The target is a YybH family protein from Alphaproteobacteria, possibly a single domain of it. Its site is a stretch of strands with many hydrophobic side chains, bordered by helical residues and acidic loops. The binder is an antibody Fv, numbered sequentially along each chain. Nothing here comes from an assay: all structures and effects on binding are a model's predictions.

Target sequence: MRHGDATFNQGDAKTVASLYIDDAMLLPPTHDVIEGTAGIEQFFTGVIGSGATDHTLQPIRIVEDDDTVVAAARWTAKGKDQDGVATTFQGMATHVFEKQDDGSLKLGLHTFN

Starting Fv: VH: DVQLQESGPGLVKPSQSLSLTCSVTGYSITSGKFWNWIRQFPGNKLEWMGYISYKGKTLYNPSLKNRVSITRDTSKNQFFLKLNSVTAEDTARYYCTRIHRLIMYWGQGTLVTVSA VL: DIVMTQSQKFMSTSVGDRVSITCKASQNILVFPAWYQQKPGQSPKLLIYSAITRHTGVPDRFTGSGSGTDFTLTINNMKSEDLADYFCQQTFDAHRTFGAGTKLELK

Predicted starting complex, target first:
């Protein structure tokens, strides 16, 4: 899955990882539990290296309170299937943002399928 | 109901300082949120100038570095804008705003003209 | 700073039209634009926040869409009271930044 369409589409895993807090958790379809920005960067280096492009999010619902924003969305990406055929991948994602002391948002928990 | 009301001089001479007050009713500025100043130039462009948080921390637009300061008087439930060394380019409508979650609430705005 | 770009300064439209106003962010703001309407002599009024969420009291003919860097405000069945300036804003970063605005005018 992609996070942050423009950042991912720029092909820079470090920039993608910077959207997360230092001890963030990523739960991808591989069922690995990935913790911390270094692991998240490594994960997205692999995704970008596989040639995934044209990542989009289509928000469904966003719920917030004083400290947290939860966003549910559909995602899509273009790539190649296991036979090398051009295809569109898709799924659902949940992003949990934590409000930082300066009022900005960063991802604390991200799961997608 | 939370209300924000800007006040201060409508005319300021070049090189002087612009000073504005935002009076807040219905919510204590120390109870939460971010308390901002935003200005709108002739031609409608909007510029965020900075905030003071409920904890008293400030953050300023880097383009206004060294000219802007935002302070508060918690006993009067007010926060203030000071802009030093003004020029005609600082002529704008100045708004105070409150951010609650992802929603920004605006005062009425007050026009400040910088003219000799 | 995150630059919000509204490429169309003016749009001519007619009552009943579907109107789409676009906004592009200079970097990923995920799902965190807001859209405002402003009429002469008034402060900006919030229409949409978090890309798709209508503020209380906003008619459902106003819809928001997009994510990442490309966002759209759509007015279905445009009405005369919708003639106004429209601004996007990013709410992702503490330095709230705004687009330059799009003015809707009658043909």
């Amino acid at each position: 899955m992609r996070h942050g369409d423009a950042t991912f589409n720029q092909g820079d895993a470090k920039t993608v990882a910077s959207l997360y807090i230092d001890d963030a958790m990523l739960l991808p379809p591989t069922h690995d539990v990935i913790e911390g920005t270094a692991g998240i960067e490594q994960f997205f280096t692999g995704v970008i290296g596989s040639g995934a492009t044209d990542h989009t999010l289509q928000p469904i619902r966003i719920v917030e309170d004083d400290d947290t924003v939860v966003a549910a969305a559909r995602w899509t990406a273009k790539g190649k299937d296991q036979d090398g055929v051009a295809t569109t991948f898709q799924g659902m994602a949940t992003h949990v943002f934590e409000k930082q002391d300066d009022g900005s948002l960063k991802l604390g928990l991200h799961t997608f399928n | 109901d939370v209300q924000l009301q800007e006040s201060g001089p409508g005319l300021v001479k070049p090189s002087q300082s612009l000073s504005l007050t935002c009076s807040v009713t219905g919510y204590s500025i120390t109870s939460g949120k971010f308390w901002n100043w935003i200005r709108q130039f002739p031609g409608n462009k909007l510029e965020w100038m900075g905030y003071i948080s409920y904890k008293g921390k400030t953050l300023y637009n880097p383009s206004l570095k060294n000219r802007v300061s935002i302070t508060r008087d918690t006993s009067k439930n007010q926060f203030f804008l000071k802009l030093n060394s003004v020029t005609a380019e600082d002529t704008a409508r100045y708004y105070c705003t409150r951010i609650h979650r992802l929603i920004m609430y605006w005062g009425q705005g007050t026009l400040v003209t910088v003219s000799a | 700073d995150i630059v919000m770009t509204q490429s169309q300064k003016f749009m001519s439209t007619s009552v009943g039209d579907r109107v789409s106003i676009t906004c592009k962010a200079s970097q990923n703001i995920l799902v965190f634009p807001a859209w405002y309407q402003q009429k002469p002599g008034q402060s900006p009024k919030l229409l949409i926040y978090s890309a798709i969420t209508r503020h209380t009291g906003v008619p459902d003919r106003f819809t928001g869409s997009g994510s990442g860097t490309d966002f759209t405000l759509t007015i279905n069945n445009m009405k005369s009271e919708d003639l106004a300036d429209y601004f996007c804003q990013q709410t992702f970063d503490a330095h709230r930044t705004f687009g330059a605005g799009t003015k809707l005018e009658l043909k």

At the outset, the light chain lies over the strands, meeting target Pro59, Ile62, Val69, Phe97 and Leu105, while the heavy chain reaches target Glu64, Asp66 and Asp102. Each round makes one mutation in the parent sequence, the best design so far, and is judged against it.

Problem: What does light-chain V31R, in CDR-L1, do to binding?

Solution: It is expected to hurt badly. Valine rests against target Pro59 and Ile62, whereas with arginine no reliable pose emerges. A long, charged side chain probably cannot settle into this nonpolar spot, so valine stays.

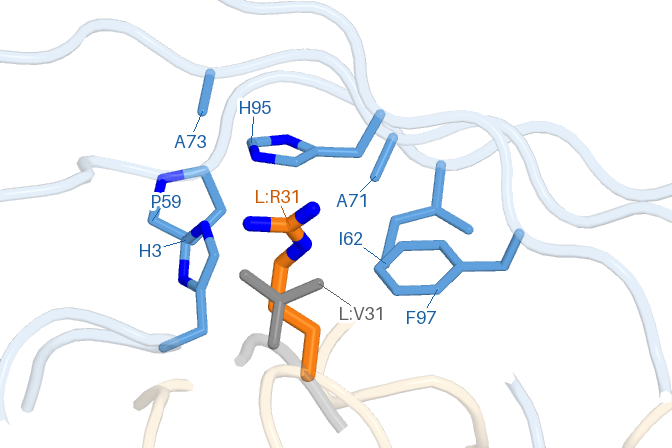
Light-chain V31R near target Pro59 and Ile62, with the old side chain gray, the new one orange and target residues blue. In every panel, a dashed line is a polar contact in that particular model; some don't hold up in repeat predictions, and the text doesn't count them.

Problem: What about light-chain L30F, one position earlier?

Solution: This is expected to help greatly, and it enters the parent sequence. Leucine reaches only target Phe97, but phenylalanine meets Leu19, His95, Phe97 and Leu107. Light-chain Ile52 and Phe92 also gain contact with target Ile62 and Phe97, respectively. The broad ring seems to fill the hydrophobic patch more completely, outweighing a lost salt bridge between heavy-chain Lys33 and target Asp66.

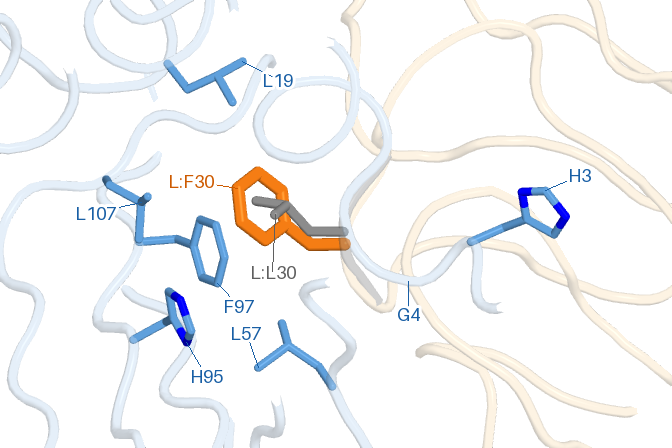
Light-chain L30F with target Leu19, His95, Phe97 and Leu107.

Problem: How does heavy-chain S31D, in CDR-H1, fare?

Solution: It is expected to make little difference. Neither serine nor aspartate holds a lasting contact with the target, and the parent keeps serine.

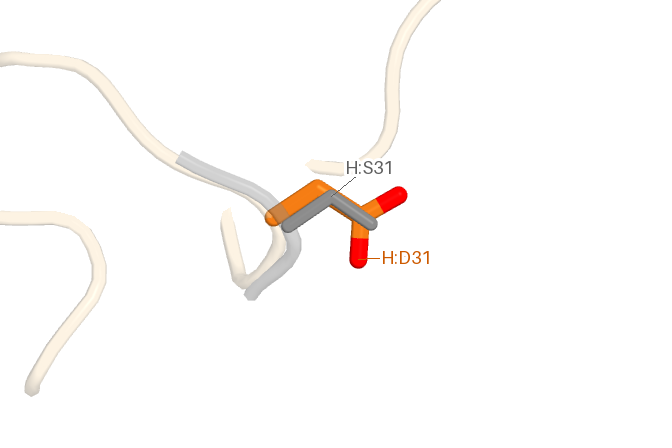
Heavy-chain S31D, with no target residue close enough to draw.

Problem: What happens with light-chain F92A, in CDR-L3?

Solution: The mutation is expected to hurt and is dropped. Phenylalanine lies against target Leu19, Phe97 and Leu105; alanine keeps only the backbone-to-backbone hydrogen bond with Leu105. Light-chain Phe30 also loses target His95. Heavy-chain Arg101 gains a hydrogen bond to the target's Glu64 backbone, but that apparently cannot replace the ring's hydrophobic packing.

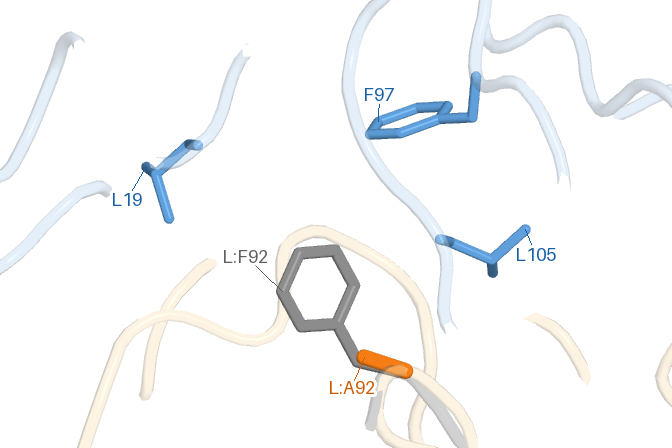
Light-chain F92A with target Leu19, Phe97 and Leu105.

Problem: Light-chain F32Y adds a hydroxyl in CDR-L1. What follows?

Solution: We expect it to hurt severely. Phenylalanine nestles among target Val69, Phe97 and Leu105, while the tyrosine variant cannot be placed with confidence. The hydroxyl may lack room or a hydrogen-bonding partner among these nonpolar residues. Phenylalanine remains.

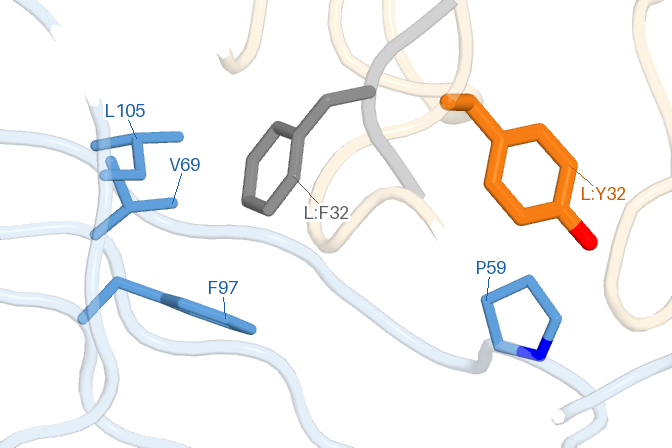
Light-chain F32Y, laid onto the earlier design's pose, with target Val69, Phe97 and Leu105.

Problem: What does light-chain A94K, in CDR-L3, bring?

Solution: No real change is expected, so alanine stays. Lysine preserves alanine's packing against target Asp102 and adds a salt bridge to it, while light-chain Arg96 gains a hydrogen bond to the target's Gly103 backbone. Ion pairs on loops compete with water, which may explain the lack of benefit.

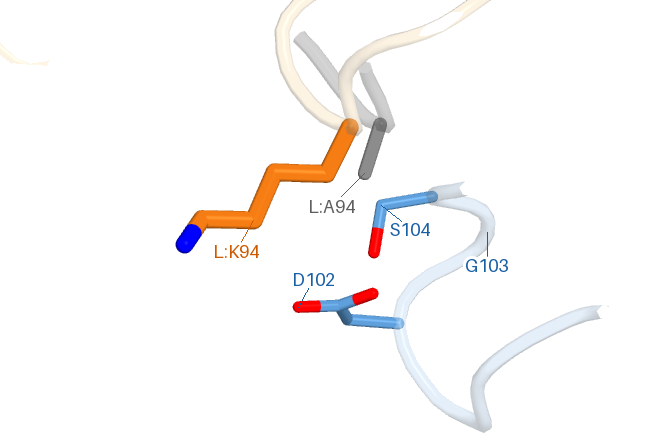
Light-chain A94K with target Asp102, Gly103 and Ser104.

Problem: Light-chain D93A removes a charge next door. What is the effect?

Solution: It is expected to be neutral and is not kept. Aspartate and alanine both just graze target Ser104, so the carboxylate seems to contribute little.

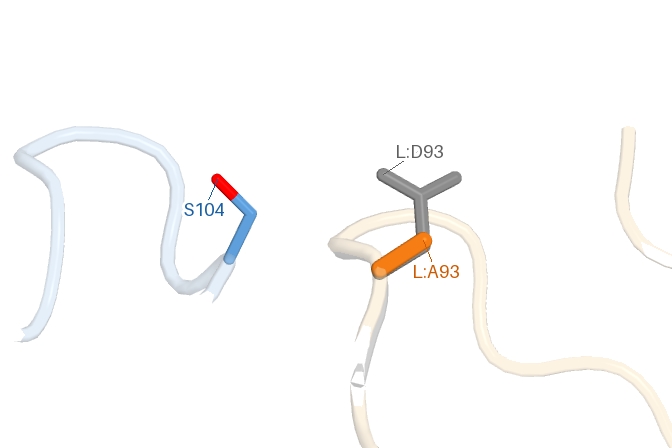
Light-chain D93A beside target Ser104.

Problem: What comes of heavy-chain Y54D, in CDR-H2?

Solution: It is expected to help, and it joins light-chain L30F in the parent sequence. Neither tyrosine nor aspartate makes a persistent contact with the target, so the contacts do not explain this gain.

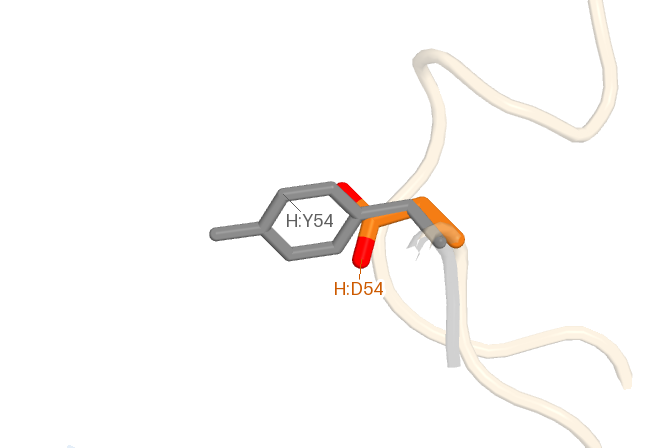
Heavy-chain Y54D, with no target residue near enough to show.

Problem: How does light-chain D93R, a charge reversal, compare?

Solution: Predicted binding stays about the same. Arginine, like aspartate, only brushes target Ser104 and finds no acidic partner. The parent is unchanged.

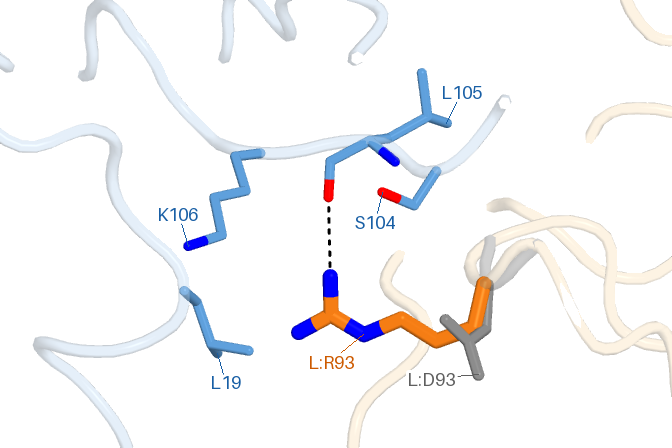
Light-chain D93R with target Leu19, Ser104, Leu105 and Lys106.

Problem: What should we expect from light-chain A94N?

Solution: It is expected to hurt a great deal and is discarded. Asparagine trades alanine's packing on target Asp102 for a hydrogen bond to that residue's backbone and contact with Gly103. Light-chain Asp93 settles against target Ser104, but heavy-chain Phe34 and Tyr51 both lose their packing on Asp102, and light-chain Phe92 loses target Leu19. The new side chain seems to disturb how both chains hold this loop.

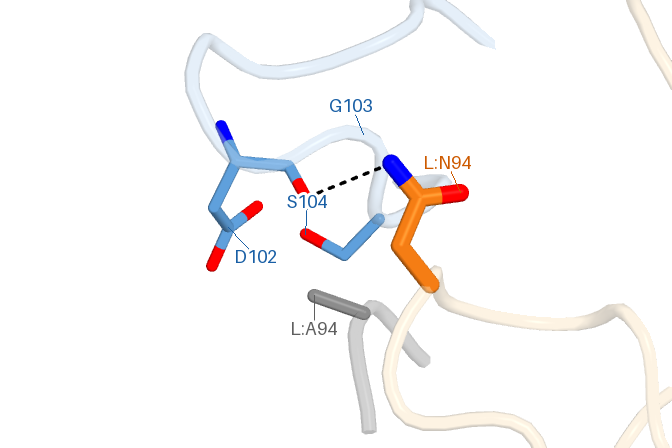
Light-chain A94N with target Asp102, Gly103 and Ser104.

Problem: And light-chain A94L, a nonpolar side chain at the same position?

Solution: This too is expected to hurt sharply, and alanine is retained. Leucine contacts target Gly103 instead of Asp102. Heavy-chain Phe34 and Tyr51 again lose their packing on Asp102, and light-chain Ile52 loses target Ile62. Size alone is an unlikely cause, since lysine is tolerated. Leucine and asparagine both branch at the gamma carbon and may crowd a space that a slender chain can thread through.

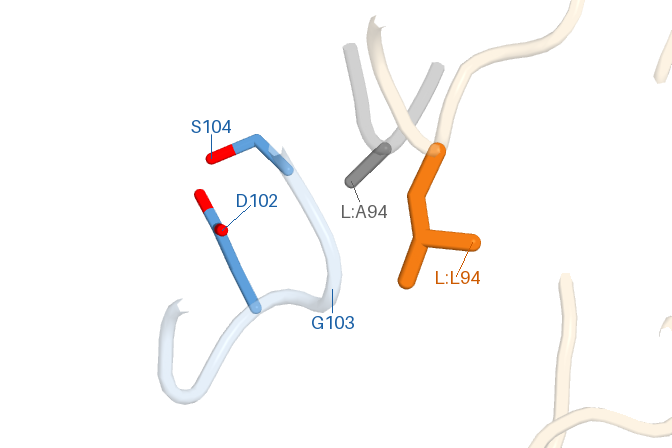
Light-chain A94L with target Asp102, Gly103 and Ser104.

Problem: What does heavy-chain R101E do in CDR-H3?

Solution: Expect it to hurt heavily. Arginine lies along target Glu64 and Asp65 and forms a salt bridge with Asp66, whereas glutamate scarcely reaches Glu64. Heavy-chain Leu102 also loses target Val69, and light-chain Ile52 loses target Ile62. Repulsion from the three acidic residues is a likely cause, and arginine stays.

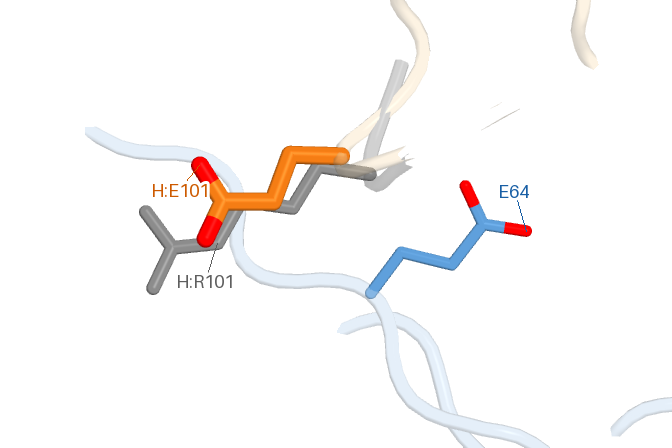
Heavy-chain R101E near target Glu64, with the old binder laid onto the new pose.

Problem: Suppose the mutation is heavy-chain R101Y instead?

Solution: It is expected neither to help nor to hurt, and is not adopted. Tyrosine gives up the acidic stretch, lying against target Lys99 and Gly103 and hydrogen-bonding to the backbone of Gln100. These contacts appear to compensate, so a positive charge seems optional here.

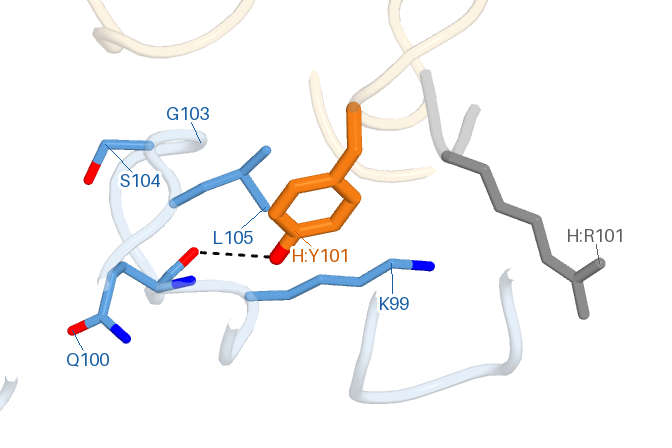
Heavy-chain R101Y with target Lys99, Gln100 and Gly103, the old binder laid onto the new pose.

Problem: What is the result of light-chain F32I?

Solution: The mutation is expected to hurt markedly and is set aside. Of phenylalanine's three target partners, isoleucine keeps Leu105 but loses Val69 and Phe97. Taken with the tyrosine result, this suggests that the position needs both the reach of a ring and a nonpolar tip.

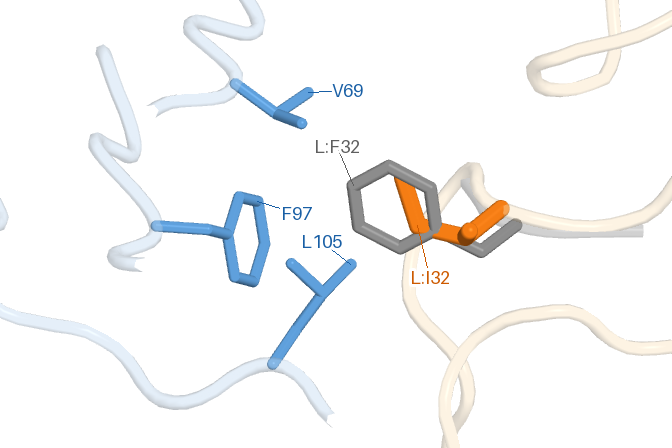
Light-chain F32I with target Val69, Phe97 and Leu105.

Problem: How does light-chain S50A, in CDR-L2, turn out?

Solution: Little change is expected. Both small side chains sit against target Ile62, so the hydroxyl appears dispensable. With nothing gained, serine stays.

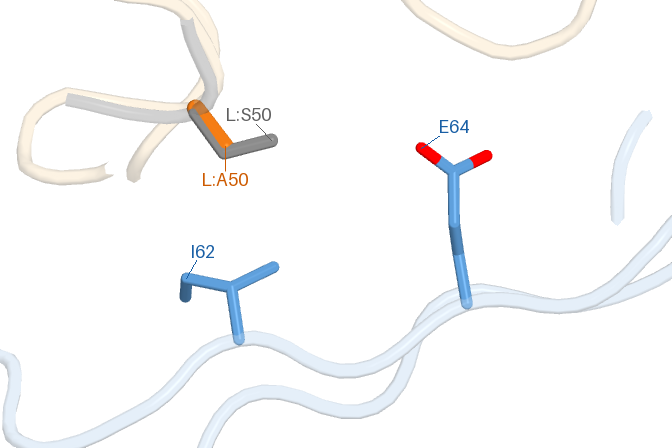
Light-chain S50A with target Ile62 and Glu64.

Problem: Where does light-chain D93Q leave the design?

Solution: It is expected to leave binding much as it is, and is not carried forward. Glutamine makes the same glancing contact with target Ser104 as aspartate, alanine and arginine, suggesting a position largely indifferent to size and charge.

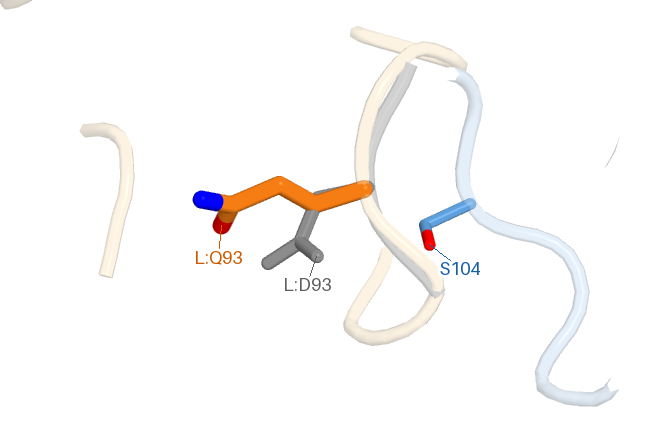
Light-chain D93Q beside target Ser104.

Problem: What does light-chain T91F, in CDR-L3, change?

Solution: We expect no appreciable effect, so threonine remains. Threonine skims target Leu105, and phenylalanine merely skims Gly103 and Leu105, although light-chain Arg96 gains a hydrogen bond to the Gly103 backbone. An added ring seems to offer little unless it packs closely.

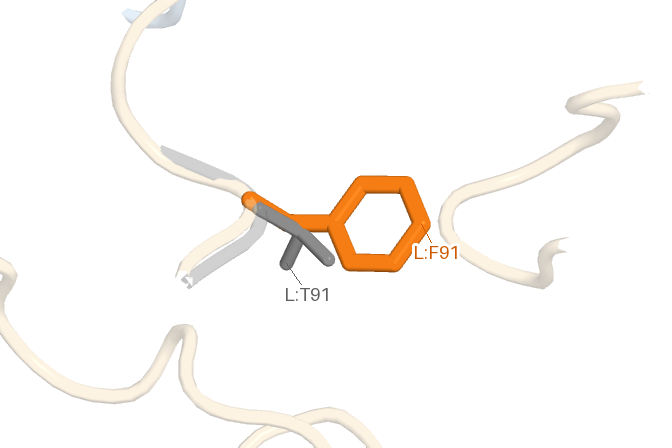
Light-chain T91F, with no target residue close enough to draw.

The best design overall carries light-chain L30F and heavy-chain Y54D. It is predicted to bind far better than the starting Fv, with a confidently modelled interface.

Final Fv: VH: DVQLQESGPGLVKPSQSLSLTCSVTGYSITSGKFWNWIRQFPGNKLEWMGYISDKGKTLYNPSLKNRVSITRDTSKNQFFLKLNSVTAEDTARYYCTRIHRLIMYWGQGTLVTVSA VL: DIVMTQSQKFMSTSVGDRVSITCKASQNIFVFPAWYQQKPGQSPKLLIYSAITRHTGVPDRFTGSGSGTDFTLTINNMKSEDLADYFCQQTFDAHRTFGAGTKLELK

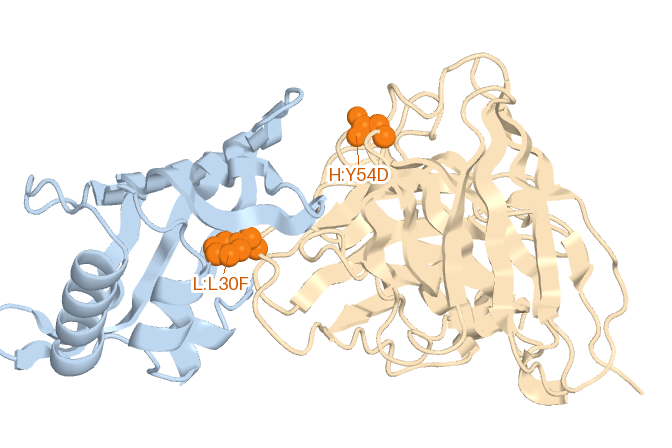
The whole final complex, with the target pale blue, the binder pale orange and the side chains that differ from the start as orange spheres.

What, then, does this target want? The predictions favor phenylalanines at light-chain positions 30, 32 and 92, surrounding target Phe97 and covering Leu19, His95, Val69, Leu105 and Leu107. They favor compact, nonpolar light-chain Val31 against target Pro59 and Ile62. Smaller side chains at those three aromatic positions, a hydroxyl on light-chain Phe32 and arginine in place of light-chain Val31 all fare worse.

Around that core, the predictions favor arginine or tyrosine at heavy-chain 101 and disfavor glutamate, which would face the target's acidic stretch. Aspartate is preferred to tyrosine at heavy-chain 54, for reasons the contacts do not reveal, while light-chain 93 accepts every substitution tried. At light-chain 94, the predictions favor alanine or lysine, which leave heavy-chain Phe34 and Tyr51 packed against target Asp102, and warn against asparagine and leucine.